Q: A tryptophan on a helix of the target lies against the binder's CDR2 and CDR3 loops. The target is an Activator of Hsp90 ATPase homologue 1/2-like C-terminal domain-containing protein from the Bacteroidota/Chlorobiota group: MAKKISDESVKKATGKMWSEWFSILNKAGAKKMEHKAIAEMLHKKLGLTGWWSQMVTVQYEQEIKGRKKHETPKGYQISKSKTLFFPASKVFSVIQYPALRKSWLKGPDFTITKSMKSKSIRGKCVDDKTNVEFQFYPKEKTKTQLVVQHSKISSEKEAEKLKKLWERNLNLLTKYLKKI

The starting binder is a nanobody: QVQLQESGGGLVQAGGSLRLSCAASGRISSDGFMGWFRQAPGKEREFVATIGLSGGDTYYTDSVKGRFTISRDNAKNTVYLQMNSLKPDDTAVYYCAASDDPYGNFLRSDGYDYWGQGTQVTVSS

Backbone model:
């Protein structure tokens, strides 16, 4: 993480030094709050700008809550990408439609919650409350970079397991696309 | 909904410069932020820089600090990433991102709801 913004700078921008902000947040019970809740309180109740609400929240989480690198209050996140030599619309459809997806996906099973044709698919995994998102980046007419993000994962061990699973899933997707 | 379109990527020799642009269509709250992420093939997407849309405050990952500058043009609803002193390790697809609400963690990809298509930056030695 980059060096902490100085007390002088934060006081100039927000009217208070770091220790003062941390004391306010501790008193408000922020140790038990998620990032969004802390940022919203700083913005809506304590009058910080959106950006400074984020910055104070990030600093509090790192210094007071002891948050690990890559860990979020909502669990772990991983991503994998693969360049596929197929149009984005074709790659999208074999993920979008459950009957096609079942032909290549070894898990996890998910329900689509939001979909933007040939741009993104968001889903919620059935058994564990984790989230998956697919993003489609056309590079050429028959060349697409696919990015998979899997978030809200319960542990680092599960995150590493899902990373390997998504690597396998993307290889199976490639094989499936070649057959159809 | 917000749509983001990056431009300005390309091939450049080490030590060179590129300027990326991200044009936003649709409304993003002035309390929000826009940022840049990058991803090399097979690697995890990583934070590069973010800028606040009301005050113009900026934050950078350590590996680009002093070399990259994020800026914006309020009249054009556009953000830029000026990349100087480029290194081969900067080779990646660069993605523009914007938040649907201002409270997601702006240093992480899951704090952003809207994403551009990406632009390839390749730095040769």
């Amino acid at each position: 993480m980059a060096k902490k913004i100085s007390d002088e700078s934060v006081k100039k921008a927000t009217g208070k030094m770091w220790s003062e902000w941390f004391s306010i947040l501790n008193k408000a019970g922020a140790k038990k709050m998620e990032h969004k809740a802390i940022a919203e309180m700083l913005h809506k109740k304590l009058g910080l700008t959106g950006w400074w609400s984020q910055m104070v929240t990030v600093q509090y989480e790192q210094e007071i809550k002891g948050r690990k690198k890559h860990e979020t209050p909502k669990g772990y996140q991983i991503s994998k990408s693969k360049t596929l030599f197929f149009p984005a619309s074709k790659v999208f459809s074999v993920i979008q439609y459950p009957a096609l997806r079942k032909s290549w996906l070894k898990g996890p099973d998910f329900t689509i919650t939001k979909s933007m044709k040939s741009k993104s698919i968001r889903g919620k995994c059935v058994d564990d409350k984790t989230n998956v998102e697919f993003q489609f980046y056309p590079k050429e007419k028959t060349k697409t970079q696919l990015v998979v993000q899997h978030s809200k994962i319960s542990s680092e061990k599960e995150a590493e397991k899902l990373k390997k699973l998504w690597e396998r899933n993307l290889n199976l997707l490639t094989k499936y696309l070649k057959k159809i | 909904q917000v749509q983001l379109q990056e431009s300005g990527g390309g091939l450049v020799q080490a030590g060179g410069s590129l300027r990326l642009s991200c044009a936003a269509s649709g409304r993003i709250s002035s309390d929000g932020f826009m940022g840049w992420f990058r991803q090399a093939p097979g690697k995890e997407r990583e934070f590069v820089a973010t800028i606040g849309l009301s005050g113009g405050d900026t934050y950078y990952t350590d590996s680009v600090k002093g070399r990259f500058t994020i800026s914006r043009d309020n009249a054009k609803n556009t953000v830029y990433l000026q990349m100087n002193s480029l290194k081969p390790d900067d080779t990646a697809v660069y993605y523009c991102a914007a938040s649907d609400d201002p409270y997601g963690n702006f240093l992480r990809s899951d704090g952003y709801d809207y994403w551009g298509q990406g632009t390839q930056v390749t730095v040769s030695s």

How do they meet?

A: That tryptophan is the target's Trp51. The binder's Asp57 and Phe106 touch it, while its Tyr103 lies along the target's stretch from Lys36 to Lys44. Numbering is sequential along each chain, with no antibody scheme. All structures here are computed rather than measured, as is every verdict on whether binding rises, falls or holds.

Q: Take the binder's Asp31 to Asn in CDR1 with Gly52 to Asp in CDR2. Is that candidate stronger, weaker or unchanged?

A: About unchanged, by prediction. Asn31 gives up the aspartate's contact and hydrogen bond with the target's His43, while Asp52 leans on Trp51, which glycine only grazes. The binder shifts, losing backbone hydrogen bonds to the target's Trp51 and Gln54. Gains and losses may cancel, and the starting sequence remains the working design.

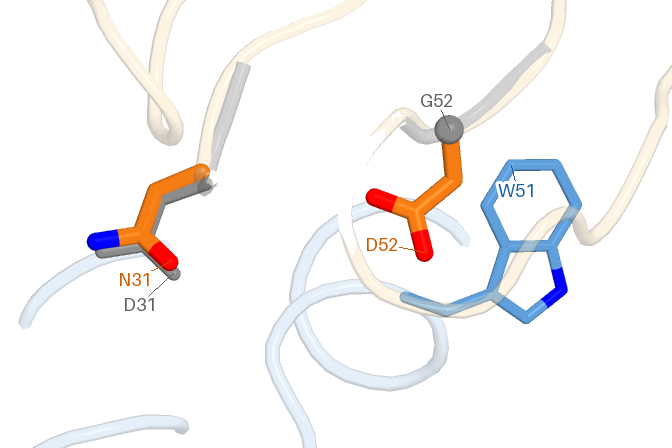
Asp31 to Asn and Gly52 to Asp with Trp51, the old binder laid onto the new pose, showing old side chains in gray, new ones in orange and target residues in blue. Throughout, dashed lines are the polar contacts of just the one model drawn; a bond that most other predictions lack is treated as absent in the text.

Q: Would Asp57 to Tyr in CDR2, with Pro102 to Gly in CDR3, disrupt binding?

A: No, predicted binding is enhanced. Asp57 touches the target's Trp51 and makes a backbone hydrogen bond there. Tyr57 instead rests against both Trp51 and Trp52, hydrogen bonding to the latter. Gly102 keeps proline's backbone bond to the target's Gln54. An aromatic ring plausibly suits the tryptophans better than a charge, though neither replacement is isolated. Both enter the working design.

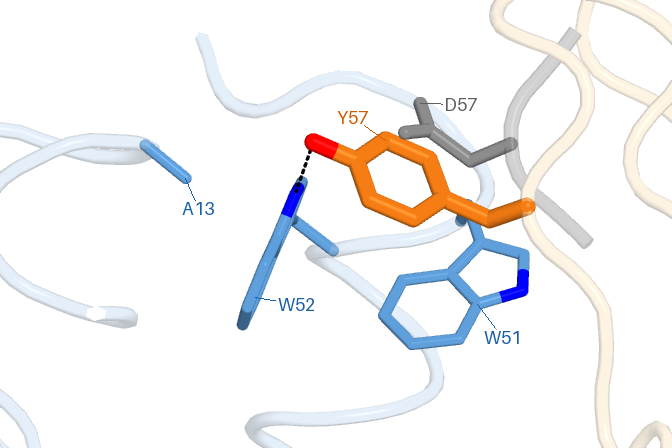
Asp57 to Tyr with the target's Ala13, Trp51 and Trp52.

Q: Is binding impaired by Asn105 to Ile with Arg108 to Glu, both in CDR3?

A: Yes, it is modelled as impaired. In the working design, Asn105 touches the target's His35 and Arg108 only brushes its Gln77. The candidate has no reliable placement, so its contacts are unknown. Losing a polar side chain or reversing a charge could be responsible, and neither replacement is kept.

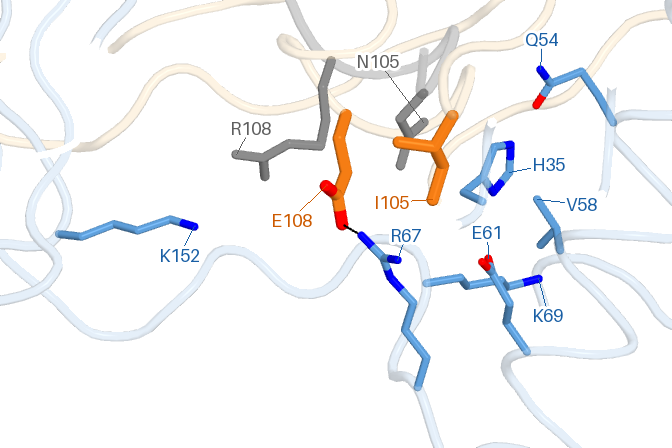
Asn105 to Ile and Arg108 to Glu with target residues including His35, Glu61 and Arg67.

Q: What happens with Tyr103 to Glu and Asp110 to Trp in CDR3?

A: Predicted binding deteriorates sharply, so both are dropped. Tyr103 spans the target's Lys36, Ala39, Glu40, His43 and Lys44, with a hydrogen bond to His43 and a backbone one to Gln54. Asp110 hardly reaches the target's Gln77. No dependable arrangement emerges afterwards. Glutamate probably cannot cover the ring's surface, despite the nearby lysines, but the added tryptophan may also hurt.

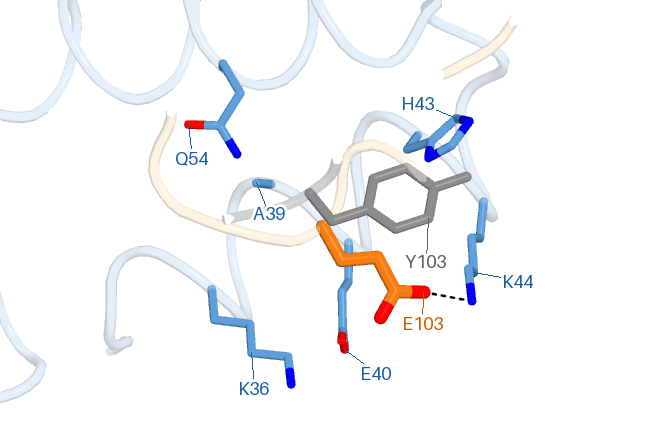
Tyr103 to Glu with the target's Lys36, Ala39, Glu40, His43 and Lys44.

Q: Where do Tyr59 to Ala in CDR2 and Tyr112 to Leu in CDR3 fall: stronger, weaker or no change?

A: Weaker, as computed. Tyr59 sits against the target's Ala2 and Met55, whereas Tyr112 has no lasting target contact. The candidate's position is uncertain. Alanine would leave that nonpolar patch uncovered, although Tyr112 might matter by supporting its own loop. Both tyrosines stay.

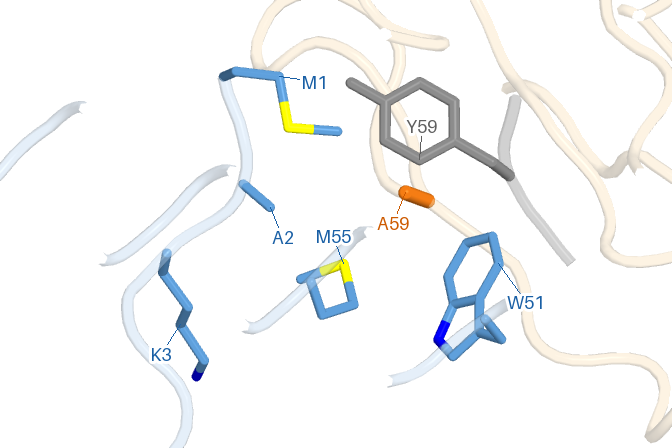
Tyr59 to Ala with target residues including Ala2, Trp51 and Met55.

Q: Would Tyr103 to Leu with Ser109 to Thr, also in CDR3, disrupt binding?

A: Yes, the prediction is weaker binding, and neither is adopted. Tyr103 has its broad seat on the target helix, and Ser109 hydrogen bonds to the target's Gln77 and Gln149. The new contacts cannot be read with confidence. Leucine is hydrophobic but lacks a flat ring, which may matter, as may threonine's extra methyl.

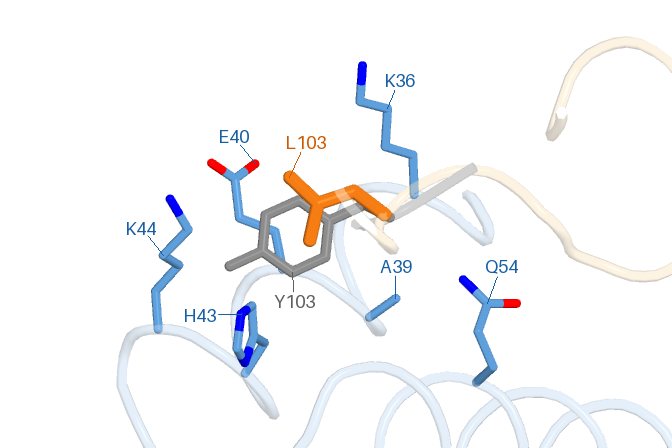
Tyr103 to Leu with the target's Lys36, Ala39, Glu40, His43 and Lys44.

Q: Is binding impaired by Phe106 to Trp alone?

A: Yes, computed binding falls. Phe106 nestles among the target's Trp51, Gln54, Met55 and Val58, with a backbone hydrogen bond to Gln54. Trp106 loses Val58 and that bond. The binder moves, and its framework loses a salt bridge from Glu44 to the target's Lys163 and a hydrogen bond from Arg45 to the target's Gln135. The larger ring seems to fit poorly, so phenylalanine stays.

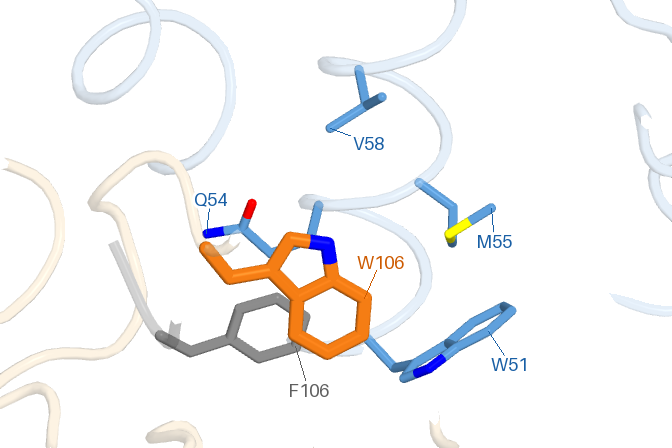
Phe106 to Trp with the target's Trp51, Gln54, Met55 and Val58.

Q: What happens when the binder carries Tyr103 to Arg and Phe106 to Leu?

A: Binding is expected to deteriorate greatly. Both rings that CDR3 presses against the target's helices are gone, and no trustworthy pose remains. Arginine would bring positive charge near the target's Lys36 and Lys44, and leucine would offer its Trp51 less surface. The blame cannot be divided, and the working design stands.

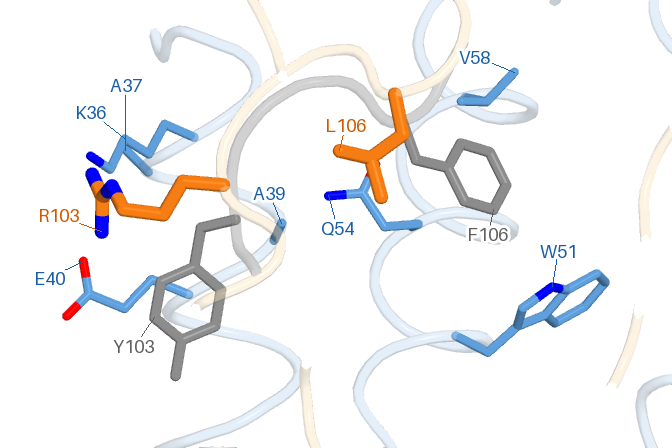
Tyr103 to Arg and Phe106 to Leu, laid onto the earlier design's pose, with target residues including Lys36, Glu40, Trp51 and Val58.

Q: Does Asp113 to Glu in CDR3 make a stronger binder, a weaker one or no change?

A: Essentially no predicted change. Either acid only skims the target's Arg122. The binder shifts and sheds the same framework links to the target's Lys163 and Gln135, which suggests they contribute little. Asp113 is retained.

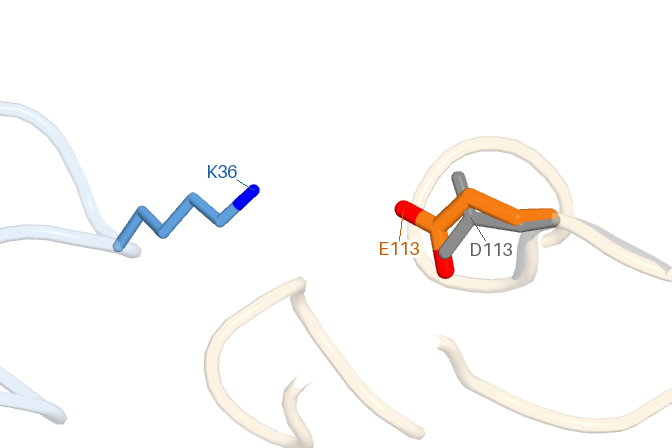
Asp113 to Glu with the target's Lys36, the old binder laid onto the new pose.

Q: Would Gly104 to Ala with Asn105 to Val disrupt binding?

A: Yes, modelled binding drops. Gly104 makes a backbone hydrogen bond to the target's Gln54, and Asn105 meets its His35. The candidate finds no convincing placement. A methyl at 104 or a branched nonpolar residue at 105 could distort this stretch of CDR3. Neither is carried forward.

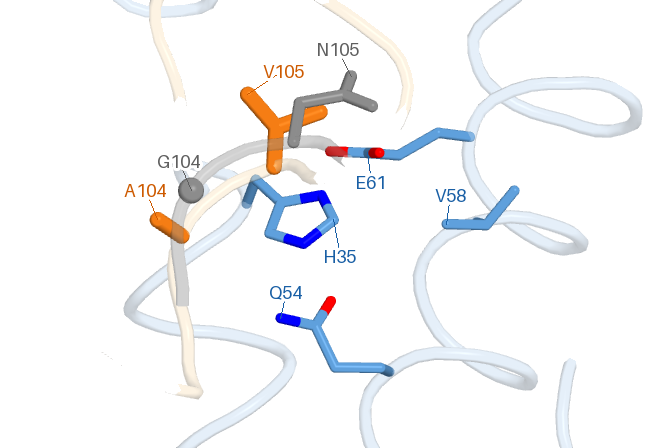
Gly104 to Ala and Asn105 to Val with the target's His35, Gln54, Val58 and Glu61.

Q: Is binding impaired by Asp31 to Asn with Tyr103 to Phe?

A: No, it is predicted to be roughly preserved. Both replacements forfeit hydrogen bonds to the target's His43, but Asn31 still touches it and bonds to the backbone of the target's Gly50. Phe103 covers the same residues as tyrosine. The ring therefore seems more important than its hydroxyl, though Asn31 may compensate. The working design is unchanged.

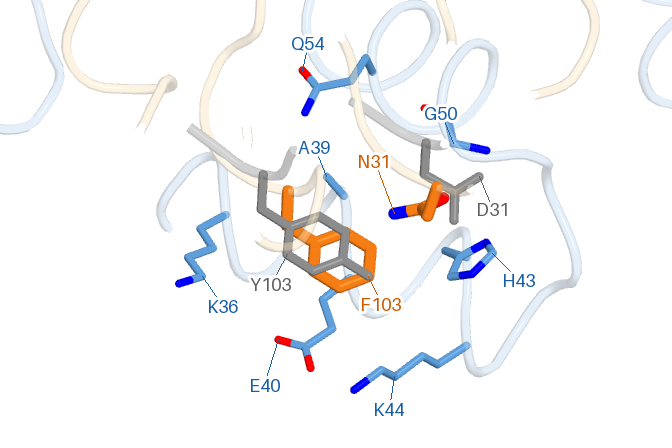
Tyr103 to Phe and Asp31 to Asn with target residues including Lys36, Glu40, His43 and Gly50.

Q: What happens with Tyr57 to Met?

A: Predicted binding improves, and Met57 joins the working design. Methionine keeps contact with the target's Trp51 but loses tyrosine's contact and hydrogen bond with Trp52, and some framework contacts disappear too. These losses don't explain the gain. Perhaps a flexible, unbranched side chain settles against Trp51 more comfortably.

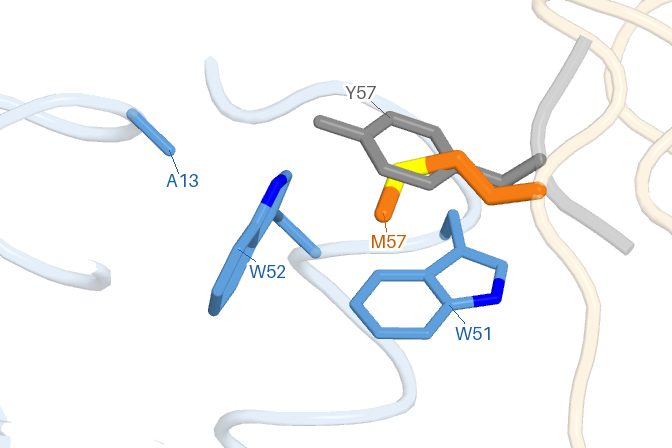
Tyr57 to Met with the target's Ala13, Trp51 and Trp52.

Q: Is Met57 to Ile with Asp113 to Glu stronger, weaker or unchanged?

A: Much weaker in the model, so neither is kept. Ile57 still touches the target's Trp51, and neither acid at 113 holds a contact. But the binder shifts, its Phe33 leaving the target's Trp51 and Gln54, and its Tyr59 leaving Ala2. Since Glu113 alone is about neutral in the earlier design, suspicion falls on isoleucine, whose branch near the backbone may crowd the fit.

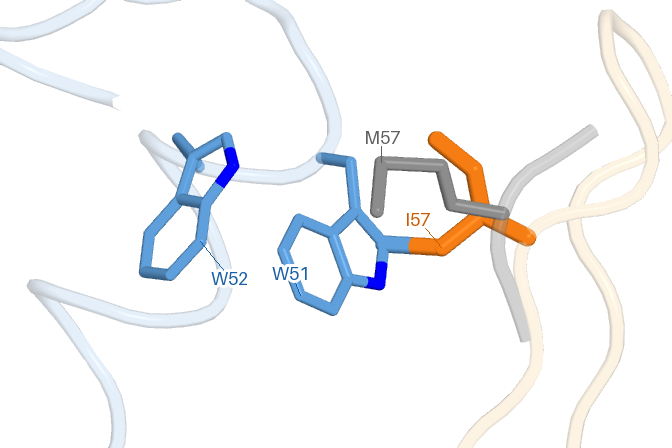
Met57 to Ile with the target's Trp51 and Trp52.

Q: Would Phe33 to Tyr in CDR1 with Thr50 to Asn in CDR2 disrupt binding?

A: No, computed binding is enhanced, and both enter the working design. Tyr33 keeps phenylalanine's contacts with the target's Trp51 and Gln54 and adds Gly50. Asn50 hydrogen bonds to Trp51, where threonine has no stable contact. As the binder resettles, its Asp31 gains the target's Thr49 and a backbone bond with Gly50, and its Met57 reaches Trp52. The binder's Asp101 loses its salt bridge to Lys36, and Gly102 its bond to Gln54. A closer fit around Trp51 apparently outweighs those losses, with the credit belonging to the pair.

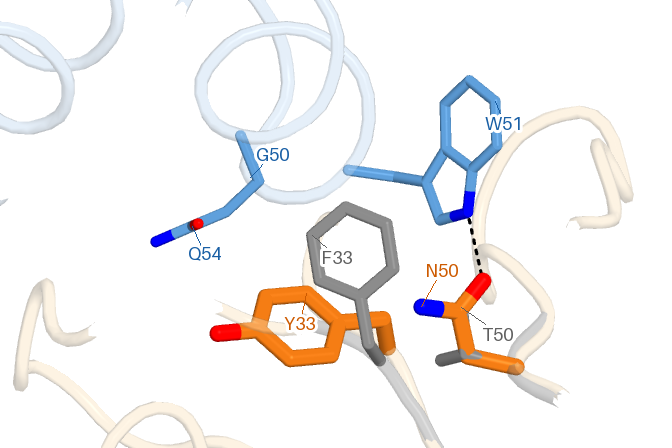
Phe33 to Tyr and Thr50 to Asn with the target's Gly50, Trp51 and Gln54, the old binder laid onto the new pose.

Q: Is binding impaired by Asn105 to Phe?

A: Yes, severely, according to the prediction, so Asn105 stays. Phenylalanine keeps the target's His35 and adds its Val58 and Pro73. The binder's Tyr103 and Arg108 also gain contacts, while its Leu107 loses Val58. The ring may displace that leucine, but the contacts hardly explain so large a fall. Ile and Val here also appear in poorer candidates, suggesting a preference for a small polar residue.

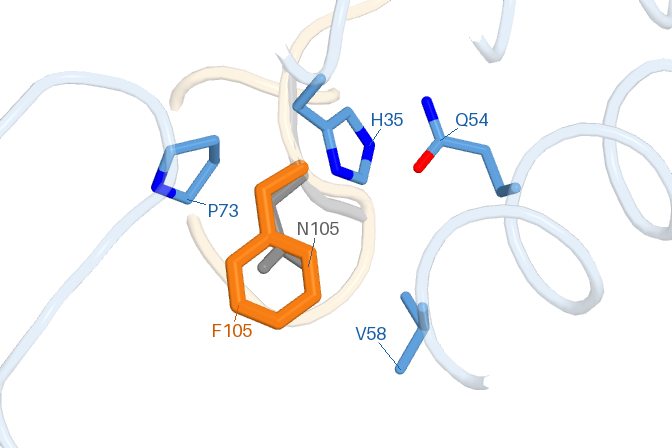
Asn105 to Phe with the target's His35, Gln54, Val58 and Pro73, the old binder laid onto the new pose.

Q: Which design is best overall?

A: The one carrying Phe33 to Tyr, Thr50 to Asn, Asp57 to Met and Pro102 to Gly. It is predicted to bind far better than the start, with moderate confidence in its interface: QVQLQESGGGLVQAGGSLRLSCAASGRISSDGYMGWFRQAPGKEREFVANIGLSGGMTYYTDSVKGRFTISRDNAKNTVYLQMNSLKPDDTAVYYCAASDDGYGNFLRSDGYDYWGQGTQVTVSS

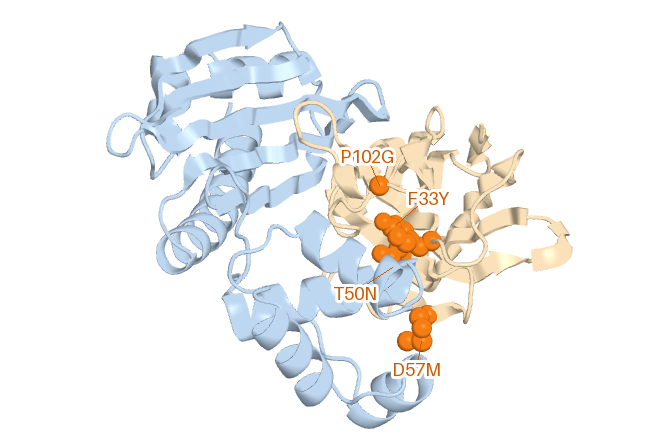
The final complex, with the target pale blue, the binder pale orange and side chains differing from the start as orange spheres.

Q: What does this target want from a binder?

A: The predictions favor surrounding the target's Trp51 with flexible Met57, the pair Tyr33 and Asn50, and Phe106, which also reaches Gln54, Met55 and Val58. They favor an aromatic ring at binder position 103, Tyr or Phe, along the target's Lys36 to Lys44. They also favor keeping Tyr59 against the target's Ala2 and Met55, Gly104 for its backbone bond to Gln54, and polar Asn105 beside His35.

They disfavor Trp at 106 and Phe at 105. Less certainly, because the replacements come in pairs, they disfavor Ile at 57, Ala at 59 or 104, nonaromatic residues at 103, branched nonpolar ones at 105 and Leu at 106. Fit around the target's helices appears to matter more than extra contacts or framework salt bridges.